Tuning a helical minibinder against a MIP18 family-like protein

The target is a MIP18 family-like domain-containing protein from Chloroflexota, and the sequence used here may be just one domain of it. Its binding site combines a loop of hydrophobic and acidic residues with neighbouring helical surfaces.

Target sequence: MQSEVEKIRTALREVIDFEIGLDVVALGLIRNVEVTDDAVTITMILTSPMCPMASFMVQQVQEQASGTTDKSINVVLGREMWKPDMMEQEARDALGI

Starting minibinder, 83 residues: SEATERLVRDFFDQLLRLMRRGASARELQRLMRSHARTIRASPDFREILRVNRRYFREHFEELSRAFSEYFASLERAARAARQ

Predicted complex (target, then binder):
């Protein structure tokens, strides 16, 4: 049984980070997915604090998430600094870290 | 390998071309997903990922400038559509 959160995270794997070339979920960029009765709030971060594609990536995350539900989608940028240990194990293995 | 370097270079060349022509976000998304699928399907995916990251960092100034100009064009299009 796939939860609403897992359905959303699966959809977000369509969004690719330009620098690394992996999806935002594999990179650990999706820090939280909170689902309420009427809204979904997604907290995401970026691999670089000055990422020039930030707005584009936020738009892509919002678009992919909105395809999974009729609820309102709110995407917010978190304050955490991205670290390689946030990546899924398979992605870390691929990069040799 | 030279094949890996060519694959990555061709991707970023295509990305820059699309951005400079003002291609839609959907077109860029298709290119990005195709590249990610190629990486994940390759027995050389570790090498491709390393070369991709290196290439991005080495060309950061050019890519950043192209991204900034592309976002400006998207904002103009969105403003025009606000009617």

All structures and binding outcomes here are computational estimates, and none has been measured.

The binder meets the target's loop, I16 to D23, mainly with its second and third helices. It also reaches one target patch around P52, M53 and F56, and another at A94 and L95. Each variant is made from, and compared with, the best design so far, called the reference.

Is A25I/R57V likely to strengthen binding? No, it is predicted to weaken it. In the reference, binder A25 on helix 2 only grazes target F56 and Q60, while binder R57 on helix 3 forms a salt bridge with target E19. Valine cannot make that bridge, but the variant has no reliable modelled pose, so the cause stays uncertain.

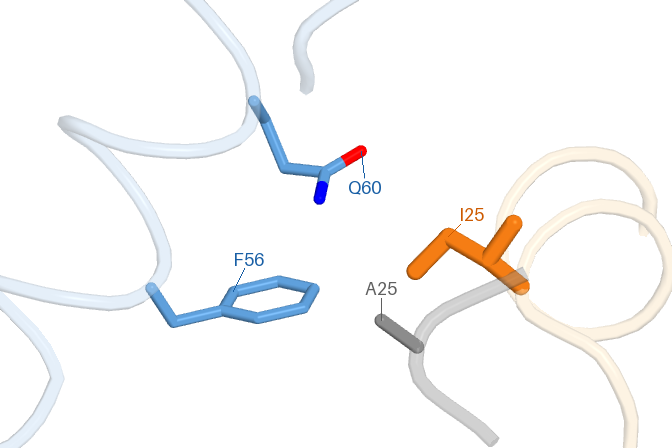
A25I near target F56 and Q60, with the old side chain gray, the new one orange and target residues blue. In every panel, a dashed line is a polar contact in that particular model; the discussion ignores those that don't recur across predictions.

Does F12V/S64M hurt or help binding? It hurts, in the prediction. Binder F12 on helix 1 lightly brushes target F18, and binder S64 on helix 3 rests against target P52. Methionine might crowd that proline, though this complex is also too uncertain to show new contacts.

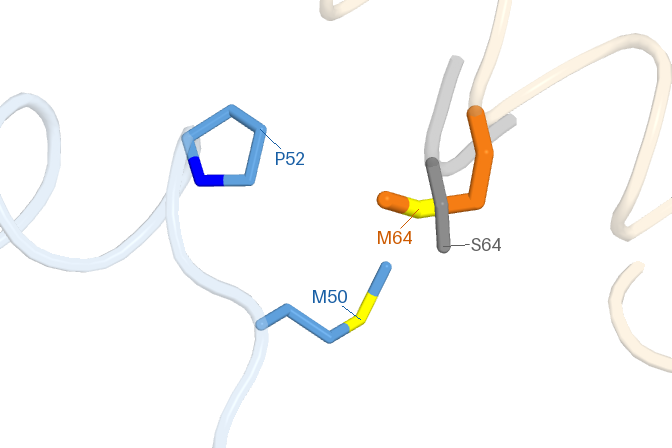
S64M beside target M50 and P52.

How does L49V fare against the reference? It is predicted to fare far better, and becomes the new reference. On binder helix 3, leucine touches target L22 and L95, whereas valine keeps only L95. Binder R46 now packs against target L95 too. A shorter side chain that is still hydrophobic may let this part of the helix settle more comfortably.

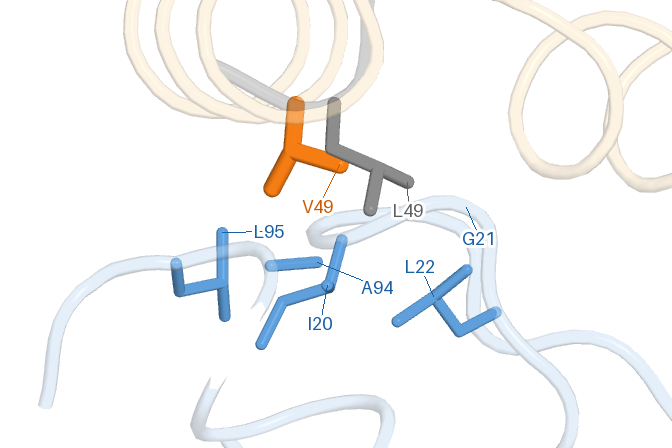
L49V among target I20, G21, L22, A94 and L95.

Does A36L/F71L favour binding or disfavour it? It strongly disfavours predicted binding. At binder position 36 on helix 2, leucine keeps alanine's contact with target I16 and adds L22. Binder position 71 on helix 3 shifts from target S55 to F56, and binder L15 loses target F18. Extra bulk against the loop may disturb nearby packing, but the two mutations cannot be separated.

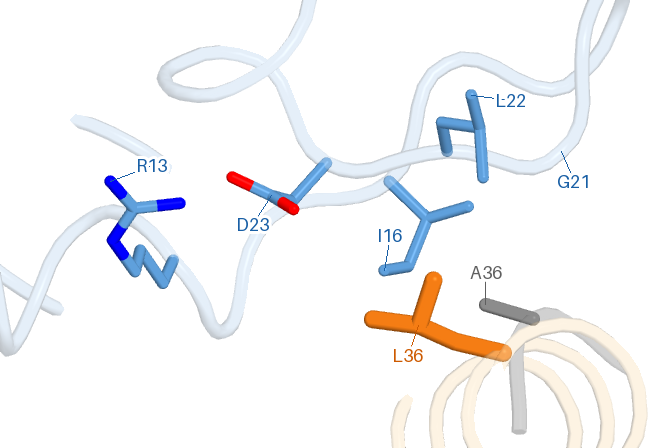
A36L with target R13, I16, G21, L22 and D23.

Would R46V/F60Y strengthen the binder's grip? No, the modelled grip weakens. Valine at binder position 46 still touches target L95 but loses arginine's hydrogen bond to its backbone. Further along helix 3, tyrosine keeps phenylalanine's contact with target P52 and adds a hydrogen bond to the backbone of target M50. This trade does not clearly explain the decline.

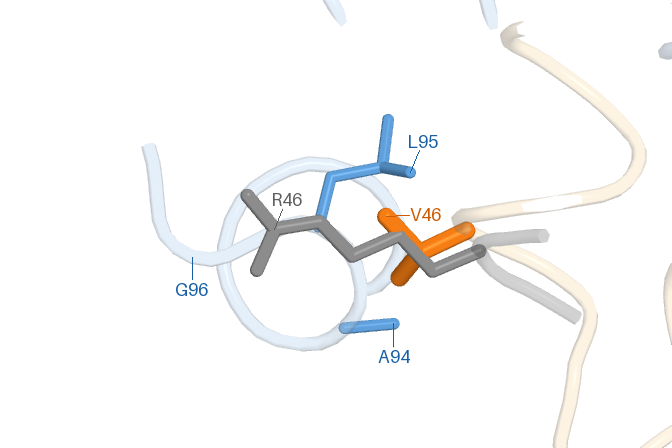
R46V beside target A94, L95 and G96.

Is binding worse or better with R33Y/N52H? Far worse, as computed. On binder helix 2, tyrosine stays against target E14 but gives up arginine's salt bridge to it and the contact with target I16. Binder N52 on helix 3 hydrogen-bonds to the backbone of target F18 and E19, whereas histidine keeps only the E19 bond and leans on target I20. Asparagine may match the loop's backbone better, although either mutation could be responsible.

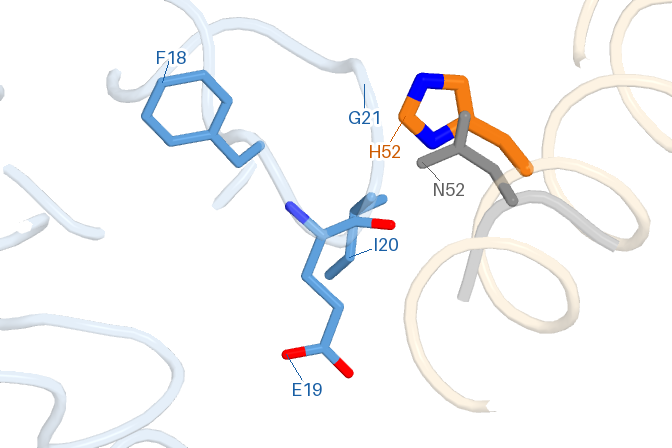
N52H against target F18, E19, I20 and G21.

Is F67M/F71M likely to strengthen binding? Yes, the prediction improves, and both mutations join the reference. On binder helix 3, position 67 trades target P52 for F18 while keeping target M53 and F56. Binder position 71 keeps target S55 and adds target F56. Flexible methionines may follow this largely hydrophobic surface more closely than rigid rings do.

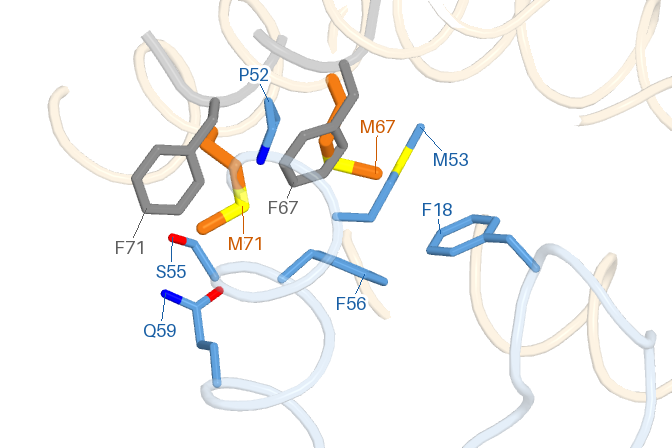
F67M/F71M with target F18, P52, M53, S55, F56 and Q59.

Does A25D/R53K hurt or help? It is expected to hurt. Aspartate at binder position 25 replaces a barely engaged alanine with a negative charge near target E63. On helix 3, lysine keeps the packing of binder R53 against target E19 and I20, but loses the salt bridge and the backbone hydrogen bond to E19. Both changes plausibly suit these acidic surroundings less well.

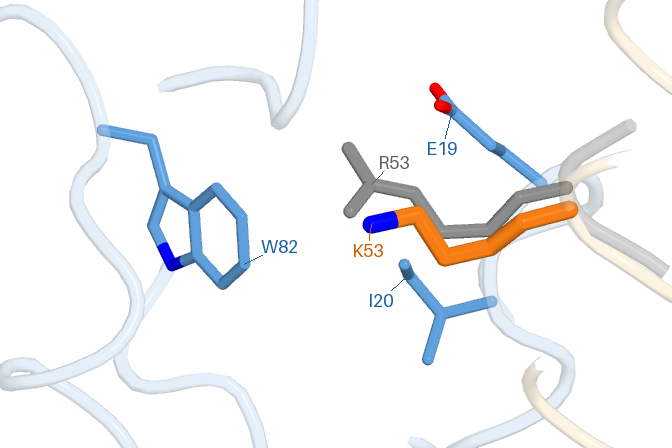
R53K near target E19, I20 and W82.

How does N52I/F56N compare with the reference? It fares worse in the prediction. Isoleucine at binder position 52 touches target E19, but its side chain cannot make asparagine's hydrogen bonds to the loop backbone. The binder's own F56 covers target F18, E19 and M53, while its replacement hydrogen-bonds to E19 and touches target P52. Contacts along helix 2 shift as well, suggesting that swapping polar and hydrophobic roles here reseats the binder.

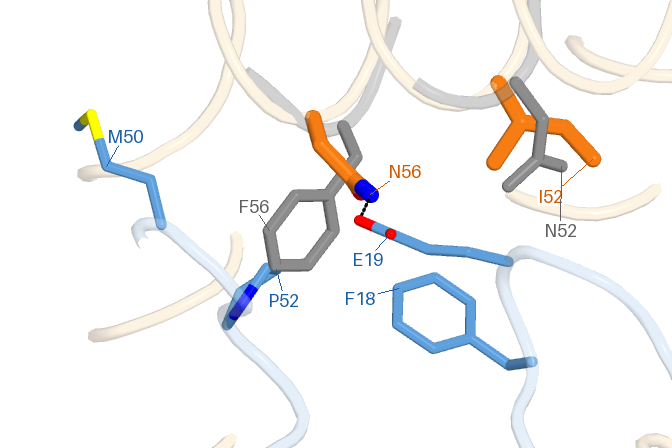
N52I/F56N with target F18, E19, M50 and P52, the old binder overlaid on the new pose.

Does R46K/F60V favour binding or disfavour it? Neither, it seems from the prediction, so the reference stays. Lysine at binder position 46 keeps the packing against target L95 without the backbone hydrogen bond. Binder position 60 moves from target M50 to P52, so the smaller valine still finds a nonpolar partner.

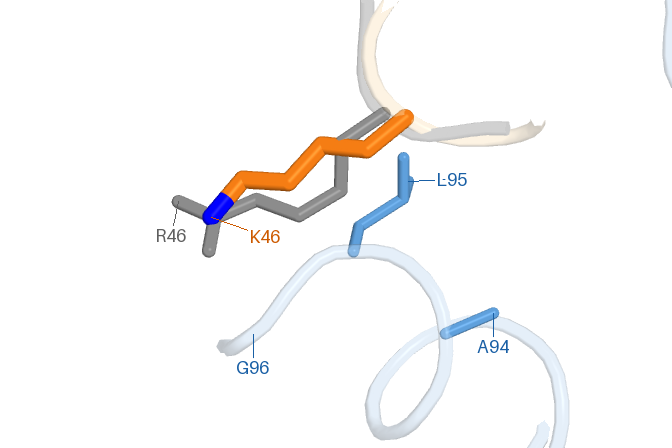
R46K beside target A94, L95 and G96.

Would R46K/F56M tighten the grip? No, the predicted grip is much weaker. Binder K46 now leaves target L95 and only skims I97. Methionine at binder position 56 keeps target F18 and E19 but exchanges M53 for P52, and binder M32 and A36 both lose target I16. Since R46K is tolerated alongside F60V, suspicion falls on losing the ring at 56, though F56M is not tested alone.

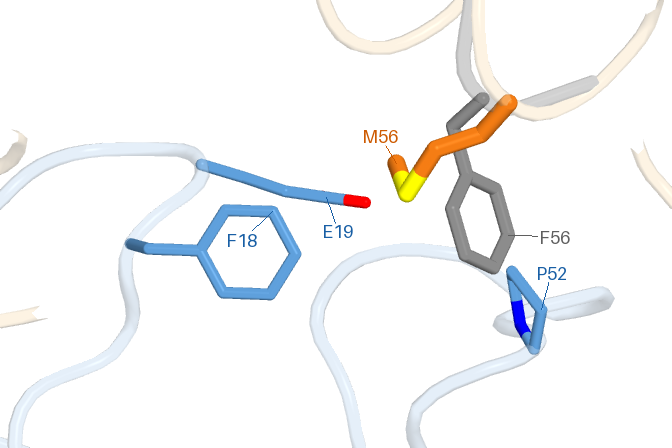
F56M with target F18, E19 and P52, the old binder overlaid on the new pose.

Is binding worse or better with L28F? It is predicted to be worse. On binder helix 2, phenylalanine keeps leucine's contact with target F56 and also reaches target F18, but binder R33 loses target I16. The larger ring may nudge the helix out of its preferred position, so an added contact need not be a gain.

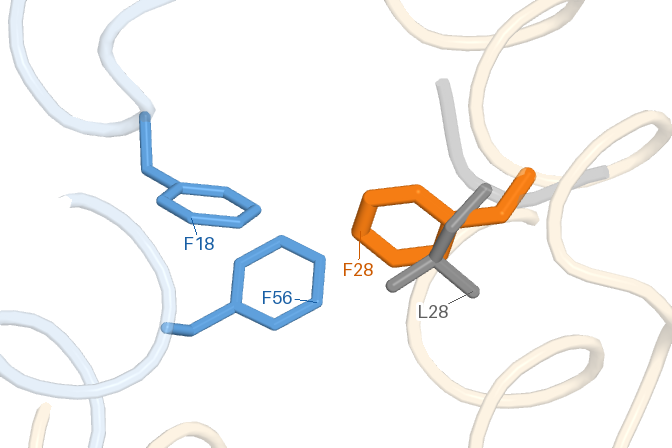
L28F beside target F18 and F56.

Is R57E/L74F likely to strengthen binding? No, computed binding weakens. Reversing the charge at binder position 57 turns a salt bridge with target E19 into a probable repulsion. Near the end of helix 3, binder L74 grazes target F56 and Q59, and phenylalanine grazes only Q59, apparently offering little in return.

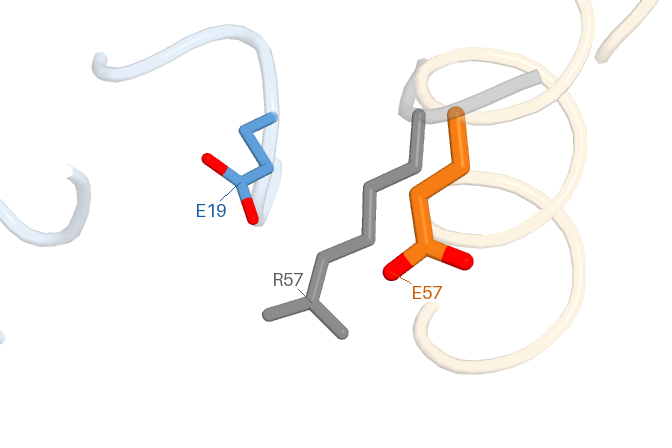
R57E next to target E19.

Does V49S/R57Y hurt or help? It hurts predicted binding badly. Serine at binder position 49 barely reaches target I20 and L95, where valine packs against L95. Tyrosine at binder position 57 touches and hydrogen-bonds to target E19 but cannot form the salt bridge, and binder R53 loses target I20. Lost hydrophobic packing and lost charge pairing may both contribute.

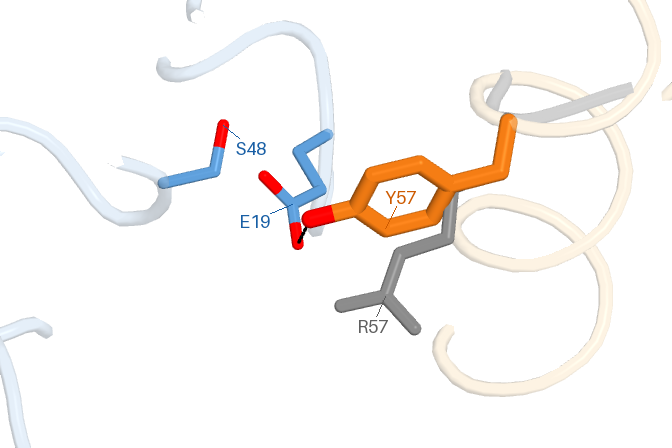
R57Y near target E19 and S48.

How does R33V/F45A fare against the reference? It fares better in the prediction, and both mutations are carried forward. Valine at binder position 33 keeps the packing against target E14 and I16 without the salt bridge, while binder Q29 gains hydrogen bonds to E14's side chain and backbone. On helix 3, binder F45 lies against target L22, A94 and L95; alanine only brushes the last two, and binder I39 picks up target L22. The smaller side chains may together let their neighbours fit better.

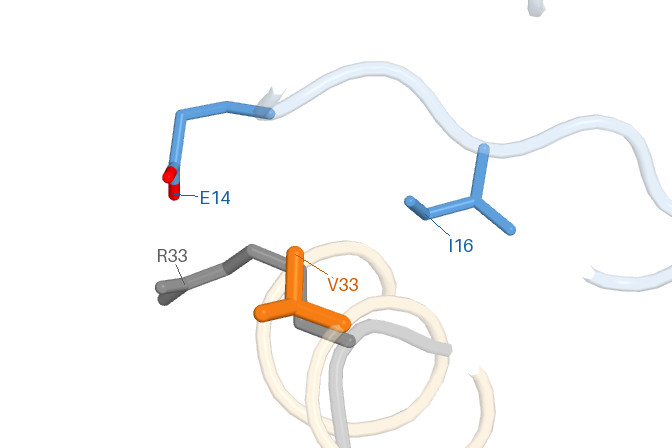
R33V beside target E14 and I16.

Does M32L/I39H favour binding or disfavour it? It disfavours it, as modelled. On binder helix 2, leucine retains methionine's contacts with target I16 and F18. Histidine stays against target G21 and hydrogen-bonds to its backbone, but drops isoleucine's contact with target L22. Binder R40 also loses target L22 and its salt bridge to target D23, losses that may outweigh the new bond.

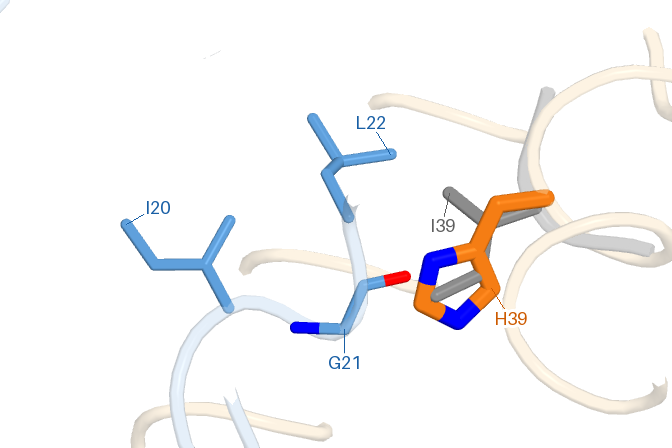
I39H against target I20, G21 and L22.

Would R46E strengthen the grip? No, predicted binding stays roughly where it is, and the reference is kept. Glutamate at binder position 46 still packs against target L95, though arginine's hydrogen bond to the backbone of target G96 is gone. Neither that bond nor the positive charge appears essential.

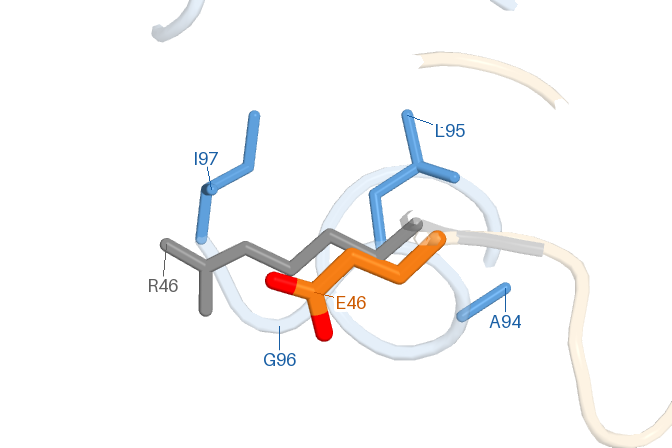
R46E with target A94, L95, G96 and I97.

The best design overall carries R33V/F45A/L49V/F67M/F71M. It is predicted to bind far better than the start, with a confidently modelled interface.

Final sequence: SEATERLVRDFFDQLLRLMRRGASARELQRLMVSHARTIRASPDAREIVRVNRRYFREHFEELSRAMSEYMASLERAARAARQ

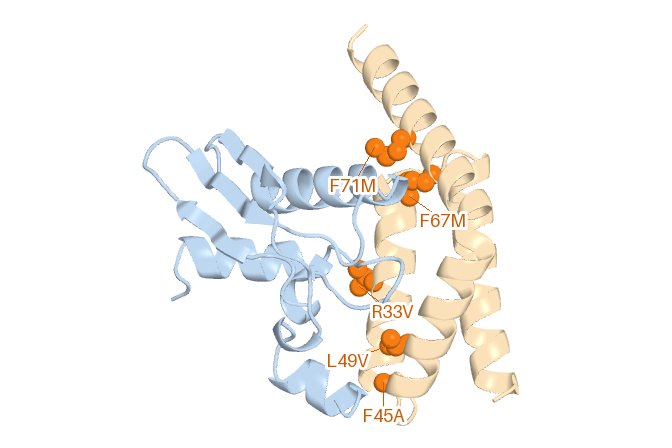
The final complex, with the target pale blue, the binder pale orange and side chains that differ from the start as orange spheres.

The predictions favour a binder that meets the target's loop with both hydrophobic and polar partners. Binder L15, M32, A36, I39 and an aromatic F56 cover target I16, F18 and L22. Binder N52 hydrogen-bonds to the loop backbone, R53 and R57 pair with target E19, and binder R40 pairs with target D23. Support for these roles comes from modelled contacts and paired mutations, so their individual weights are uncertain.

Around the loop, the predictions favour modest or flexible hydrophobic side chains. The clearest case is valine at binder position 49, against target I20 and L95. Binder M67 and M71 are favoured as a pair over the patch around target F56, and binder V33 and A45 form another favoured pair, while position 46 tolerates either charge. The predictions argue against extra bulk at binder positions 28 and 36, acids at 25 and 57 near target glutamates, and polar replacements for the hydrophobic side chains at 39, 49 and 56.